Substitutions in a minibinder designed against a PadR-like transcriptional regulator

The target was a transcriptional regulator of the PadR-like family from Desulfovibrionales, possibly a single domain of the full protein. The site addressed by the 63-residue minibinder was a largely helical surface bearing both charged and nonpolar side chains.

Target sequence: MSRKVGGGKPQRYVQPSLLMALSDGSSYGYQLIQLIGEYGFLRGDVPPGMIYRHLRQMDEEGVVESRWDSEGDGPAKRVYSITPEGLEILEAWIIHMERQRDALDNFIKRYKKQN

Starting binder sequence: EESIREFLASMDGDDARIFRRELRRLRRKARRNGPSVNFGRLISAFRNGGPDFVFVLLERAAQ

Predicted structure:
């Protein structure tokens, strides 16, 4: 059985989706994967490893923070929180997205005025 | 630094020129008011959102 190798494009808006989900209070890695799928930017099943790599990088950069939560008898789970710097990054993402939206809107309006 | 130099070398020439200009502007502001932007964050921003996202961060840091 053959498998595609490295052919897919990176998923768009992974970082801002994670920051948005954490701003809503979501804190557990698997719950984050489920929640960001609802935002409409990601296509198909999102590989959990890609999400955890993003979270690890964001933790290293100070835009999120994490801790092990070992309450209860089950395995410890990693809990993520957005930091104040992460909130600033999310706001910058919103500005970026607004500019992209406005460009698309202007293009579409020009077409519709002709018709 | 070395990370910044390698990062700039990986950019399209027009993007690199614009980025260097904005970085110089931020460094002048940082001299007057202290540092306001982490260069590692700018590199990460380019990887996540490309040059247009980097410029949003640079604009916000300049205010």

All structures and binding changes described here were computed predictions, and none was measured.

The starting binder met the target through its third and fourth helices. On helix 3, R41 hydrogen-bonded to the backbone of target E61 and lay against E85 and I89, S44 hydrogen-bonded to target E61, and N48 rested on target Q15 and W93. On helix 4, F53 and V56 together covered target A92, W93, I95 and H96, while E59 and R60 formed salt bridges with target R99 and E91, respectively. Each variant was made from the best design so far and compared with it.

1. For N48S with V56I, predicted affinity went down. Binder N48 on helix 3 had contacted target Q15 and W93, and V56 on helix 4 had contacted target A92, I95 and H96. The variant could not be placed reliably on the target, so its contacts were unknown. Shortening the first side chain or enlarging the second could have spoiled the fit, and the starting design was retained.

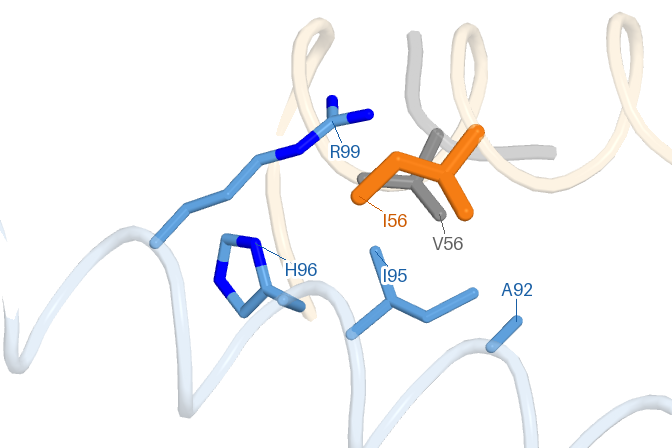
Binder V56I beside target A92, I95, H96 and R99, with the old side chain in gray, the new one in orange and target residues in blue. In every panel, a dashed line is a polar contact in that particular model; a bond that most other predictions lack is treated as absent in the text.

2. The model indicated that R41G weakened the interface. The helix 3 arginine had reached the backbone of target E61 while lying across E85 and I89, whereas the glycine variant gave no dependable bound structure. Glycine offers no side chain for such contacts and also tends to destabilize helices, and either effect may have contributed. The substitution was dropped.

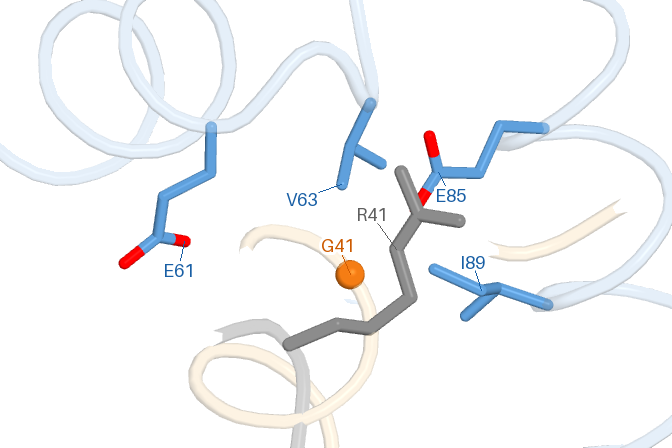
Binder R41G with target E61, V63, E85 and I89.

3. With R41Q and F53V, computed binding came out stronger than for the starting design. Binder Q41 stayed against target E85 and I89, but exchanged the arginine's hydrogen bond to the E61 backbone for bonds to the E85 backbone and to E88. On helix 4, V53 kept the phenylalanine's contacts with target W93 and H96 but not A92. Binder S44 gained a hydrogen bond to target Q15 and packing against E61, and binder A45 met target I89, while binder N48 and R60 lost touch with target W93 and A92, respectively. The smaller side chains may have let helix 3 settle closer, although this variant did not separate their effects. Both were carried forward.

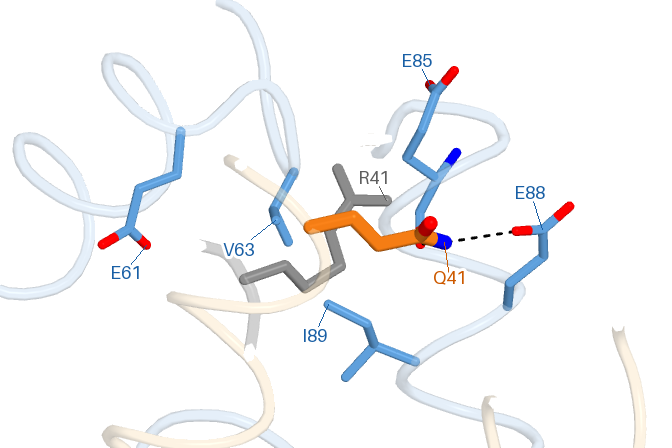
Binder R41Q among target E61, V63, E85, E88 and I89.

4. When it came to V56I with R60N, modelled binding became much worse. On helix 4, V56 had covered target A92 and I95, and R60 had lain along target E91 and I95, forming a salt bridge with E91. No trustworthy complex emerged for the variant. Asparagine lacks the charge and reach of arginine, but V56I had now appeared in two unfavorable pairs and could also have been responsible. Neither was kept.

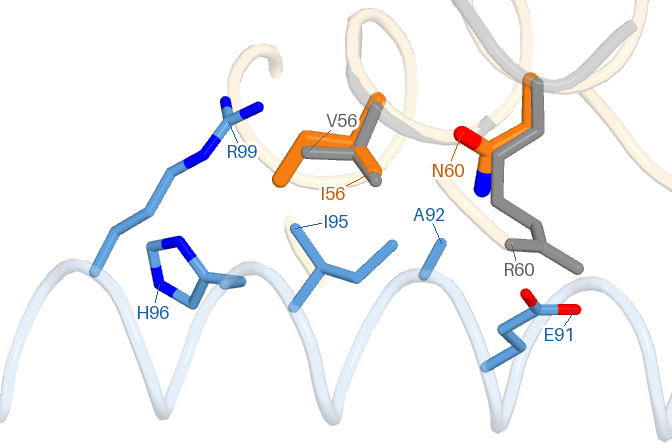
Binder V56I and R60N opposite target E91, A92, I95, H96 and R99.

5. Once I43H was made, the binder was predicted to bind about equally well. The helix 3 isoleucine had only grazed target E61. Histidine hydrogen-bonded to it, and binder R47 gained a hydrogen bond to target Q57. The added bonds brought no clear benefit, perhaps because polar groups at an interface margin give up comparable bonds to water. I43 was retained.

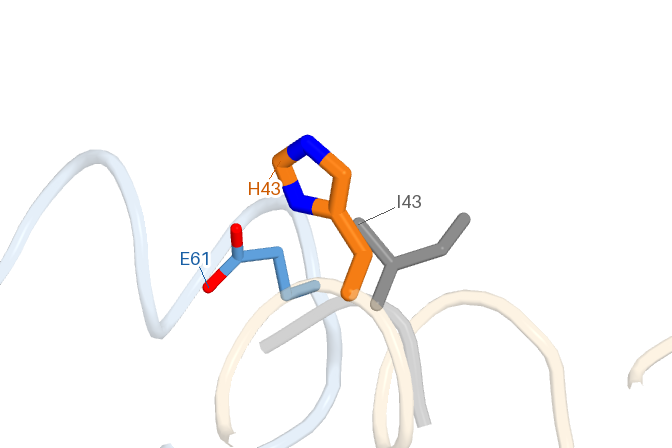
Binder I43H next to target E61.

6. Given N48Y, the variant was expected to surpass the best design so far. At this helix 3 position, asparagine had contacted only target Q15. Tyrosine preserved that contact and extended to target H54, both packing against it and hydrogen-bonding to it, while binder S44 added a backbone hydrogen bond with target Q15. The aromatic ring probably filled space that the short amide had left open. N48Y was carried forward.

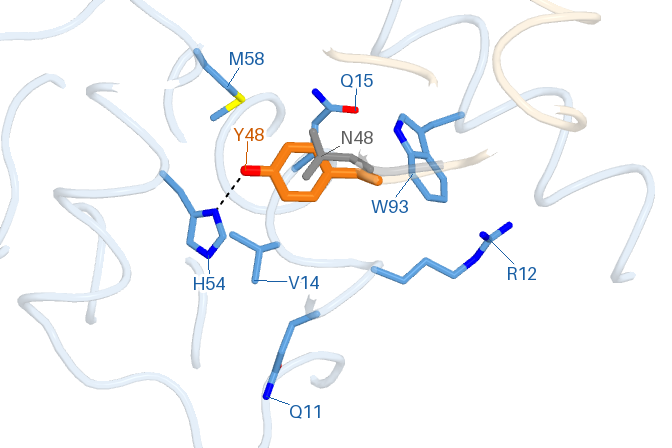
Binder N48Y with surrounding target residues, including R12, Q15, H54, M58 and W93.

7. For S44Y with L57I, predicted affinity fell sharply. Binder S44 on helix 3 had hydrogen-bonded to both target Q15 and E61, and L57 on helix 4 had rested against target E88 and I89. The variant's position on the target was uncertain. A tyrosine may not have fitted where serine sat so closely, and isoleucine, which branches nearer the backbone than leucine, may have packed less well. The pair was discarded.

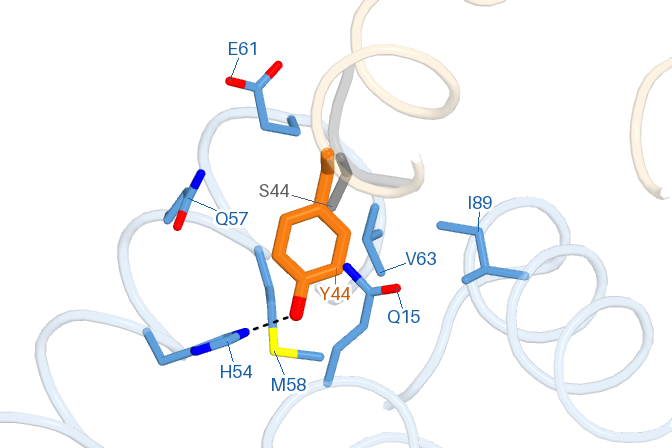
Binder S44Y among target residues including Q15, Q57, M58, E61 and I89.

8. According to the model, Q41M with L57K greatly weakened the interface, and no reliable bound arrangement was found. Methionine could not have reproduced the hydrogen bonds from binder Q41 to target E88 and the E85 backbone. Lysine at binder position 57 might have suited the acidic target E88, but it also put a charge where leucine had covered the nonpolar I89. Either change could have caused the loss, and both were dropped.

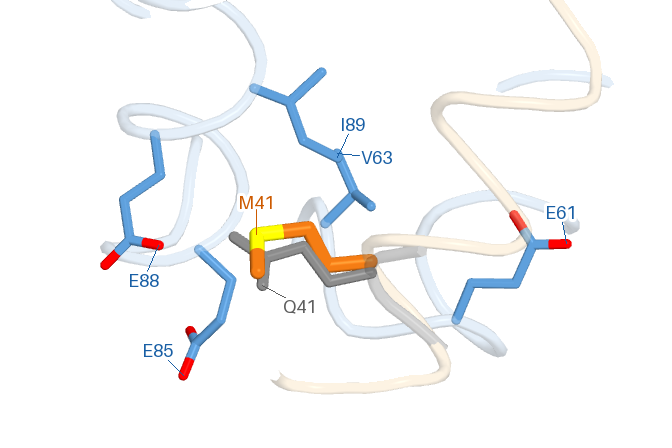
Binder Q41M near target E61, V63, E85, E88 and I89.

9. With F7I and F39Y, computed binding came out far stronger than for the best design so far. Neither position 7 on helix 1 nor position 39 on helix 3 made consistent contact with the target, before or after substitution. Elsewhere, binder D52 gained a salt bridge with target R12, and binder V53 came against target A92. Direct contacts of the substituted residues did not explain the gain, though altered packing within the binder might have adjusted how its helices were presented. Both were carried forward, their separate contributions unknown.

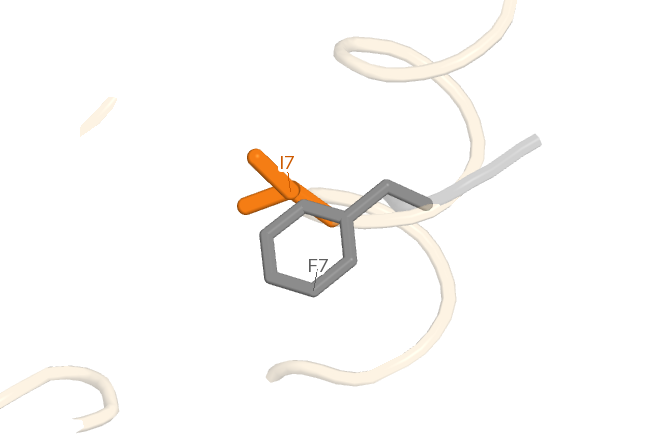
Binder F7I, with the old binder laid onto the new pose and no target residue near enough to be drawn.

10. In the case of A61L, modelled binding improved. Alanine at this helix 4 position had made no persistent contact, and leucine only brushed target E88. The neighboring binder R60, however, moved its salt bridge from target E91 to E88 and now packed against E91. Binder Q41 lost its hydrogen bond to target E88, and binder Y48 lost a backbone hydrogen bond with target R12. The benefit may have been indirect, since this mixture of gains and losses did not clearly account for it. A61L was carried forward.

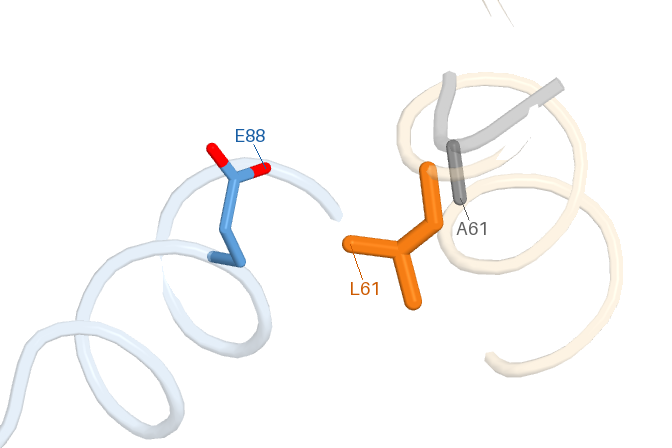
Binder A61L next to target E88.

11. When I43V was introduced, the binder was predicted to bind about as well as before. Valine, like isoleucine, made only glancing contact with target E61. Together with the histidine variant, this suggested that position 43 on helix 3 contributed little to the interface. The best design so far was unchanged.

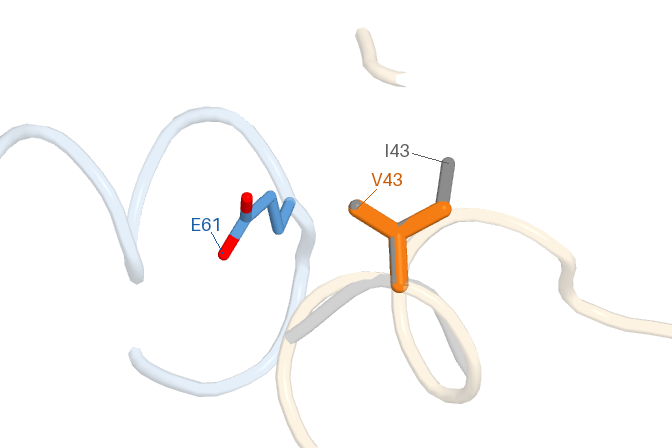
Binder I43V beside target E61.

12. Given G40L and Y48S, the variant was expected to fall far short of the best design so far. On helix 3, L40 lay against target E61, which glycine had scarcely reached. Binder S48 hydrogen-bonded to target Q15 and W93 but gave up the tyrosine's contacts with H54. Binder R60 regained its salt bridge with target E91, yet binder N38, G49 and L57 lost their respective contacts with target E85, R12 and I89. Such dispersed losses suggested a shift in how the binder sat, which this pair alone could not assign to either substitution. Neither was kept.

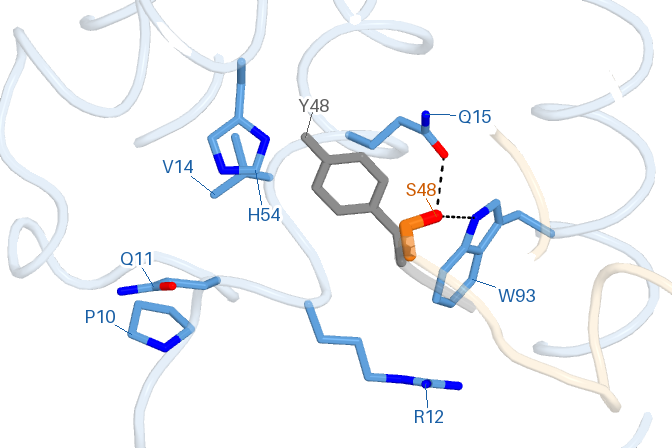
Binder Y48S with target residues including R12, V14, Q15, H54 and W93.

13. For G40K with Y48F, predicted affinity stayed roughly level. Binder K40 made fuller contact with target E61 than glycine had. F48 lacked the hydrogen bond to target H54, but remained against Q15 and H54 and also reached Q57 and M58. Binder Q41 and R60 recovered their polar links to target E88 and E91, respectively. Against this, binder N38 and L57 parted from target E85 and I89, and binder S44 lost its backbone hydrogen bond with target Q15. The ring at position 48 appeared to matter more than its hydroxyl, although compensation by K40 could not be excluded. The pair was not adopted.

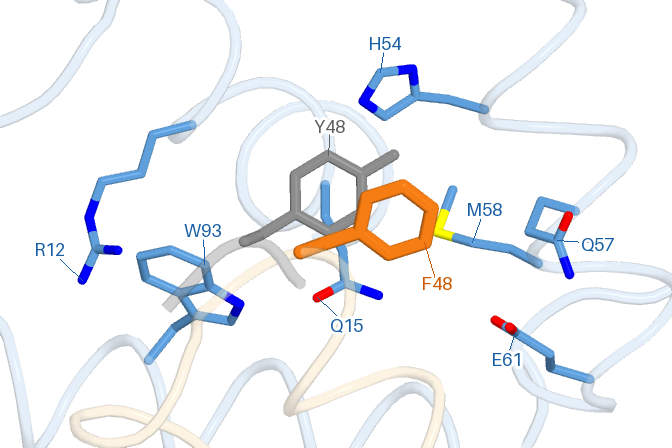
Binder Y48F among target residues including Q15, H54, Q57 and M58.

14. The model indicated that A45F with L57D severely weakened the interface. Binder A45 on helix 3 and L57 on helix 4 had both touched target I89, with L57 also against E88. The variant could not be positioned with confidence. Phenylalanine may have crowded a space suited to alanine, while aspartate would have removed nonpolar surface and brought a negative charge near target E88. Both were discarded.

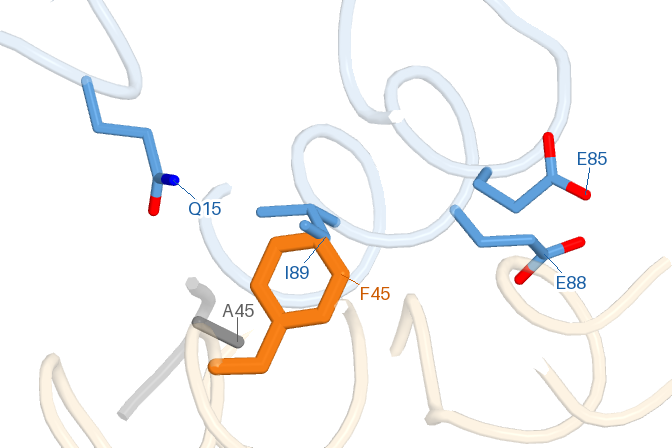
Binder A45F, with the variant laid onto the earlier design's pose, near target Q15, E85, E88 and I89.

15. With Y48S alone, computed binding came out weaker than for the best design so far. Serine again hydrogen-bonded to target Q15 and W93 without reaching H54, and binder N38, G49 and L57 lost the same contacts as in variant 12. Replacing the ring was therefore enough to produce those losses, and the new hydrogen bonds apparently did not compensate. The steeper decline in variant 12 suggested that G40L had added a cost in that setting. Y48 was retained.

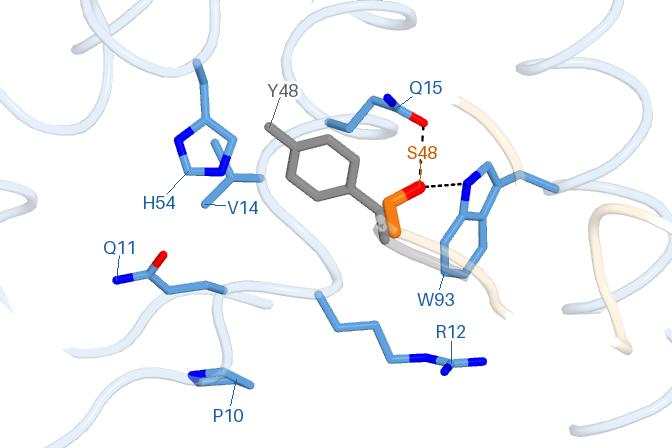
Binder Y48S near target residues including Q11, R12, Q15, H54 and W93.

16. As for Q41R, which restored the starting residue, modelled binding became much worse. Arginine still lay against target E85 and I89 but lacked the glutamine's hydrogen bond to the E85 backbone, and binder N38 also lost contact with E85. This single reversal supported a contribution from R41Q in variant 3, although the background had since changed. The shorter amide probably matched the distance to the target backbone better, even though arginine's charge might have seemed suited to the nearby glutamates. Q41 was retained.

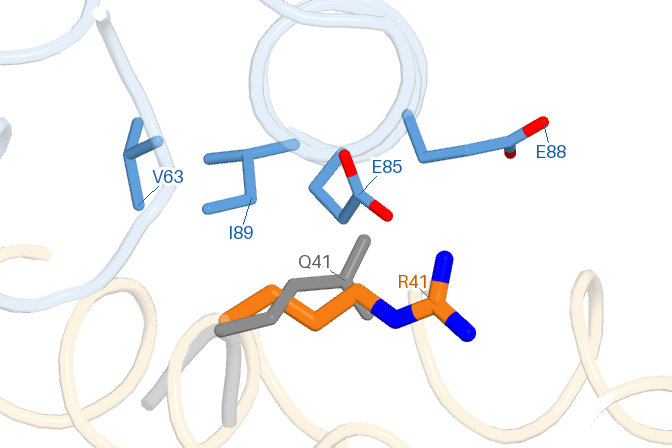
Binder Q41R with target V63, E85, E88 and I89.

The best design overall was variant 10, which carried F7I, F39Y, R41Q, N48Y, F53V and A61L. It was predicted to bind far better than the starting design, and its interface was modelled with confidence.

Final binder sequence: EESIREILASMDGDDARIFRRELRRLRRKARRNGPSVNYGQLISAFRYGGPDVVFVLLERLAQ

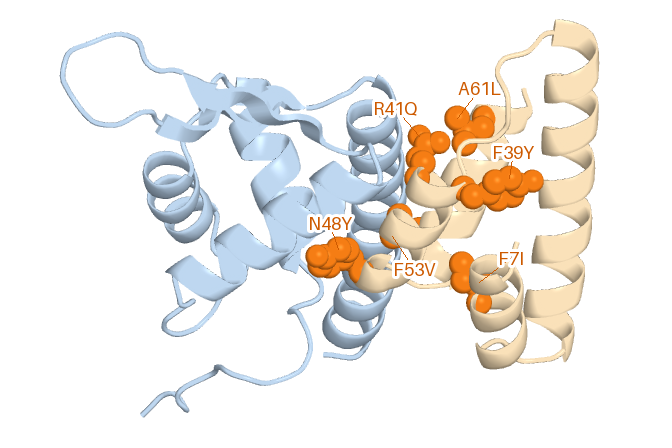
The whole final complex, with the target in pale blue, the binder in pale orange and side chains that differ from the start as orange spheres.

For this target, the predictions favored a closely fitted helix 3. Position 41 did best with glutamine, which hydrogen-bonded to the backbone of target E85 while covering I89. Position 48 did best with an aromatic ring spanning target Q15 and H54, either tyrosine or, alongside G40K, phenylalanine. Between them sat small residues, S44 linking target Q15 and E61, and A45 against target I89. Binder N38, R47 and G49 added packing with target E85, a salt bridge with E61 and a backbone hydrogen bond with R12, respectively.

On helix 4, the favored design placed the aliphatic V53, V56 and L57 over target I89, A92, W93, I95 and H96, with binder D52 against target H96 and the positive R60 paired with target E88. Leucine at binder position 61 and the F7I and F39Y pair improved predicted binding with little or no direct contact, whereas position 43 tolerated both replacements tried.

The predictions disfavored glycine or arginine at binder position 41 and serine at 48. Bulky residues at 44 or 45, leucine at 40, methionine at 41, isoleucine at 56, and replacement of L57 or R60 also appeared best avoided, though each was tested only alongside another substitution.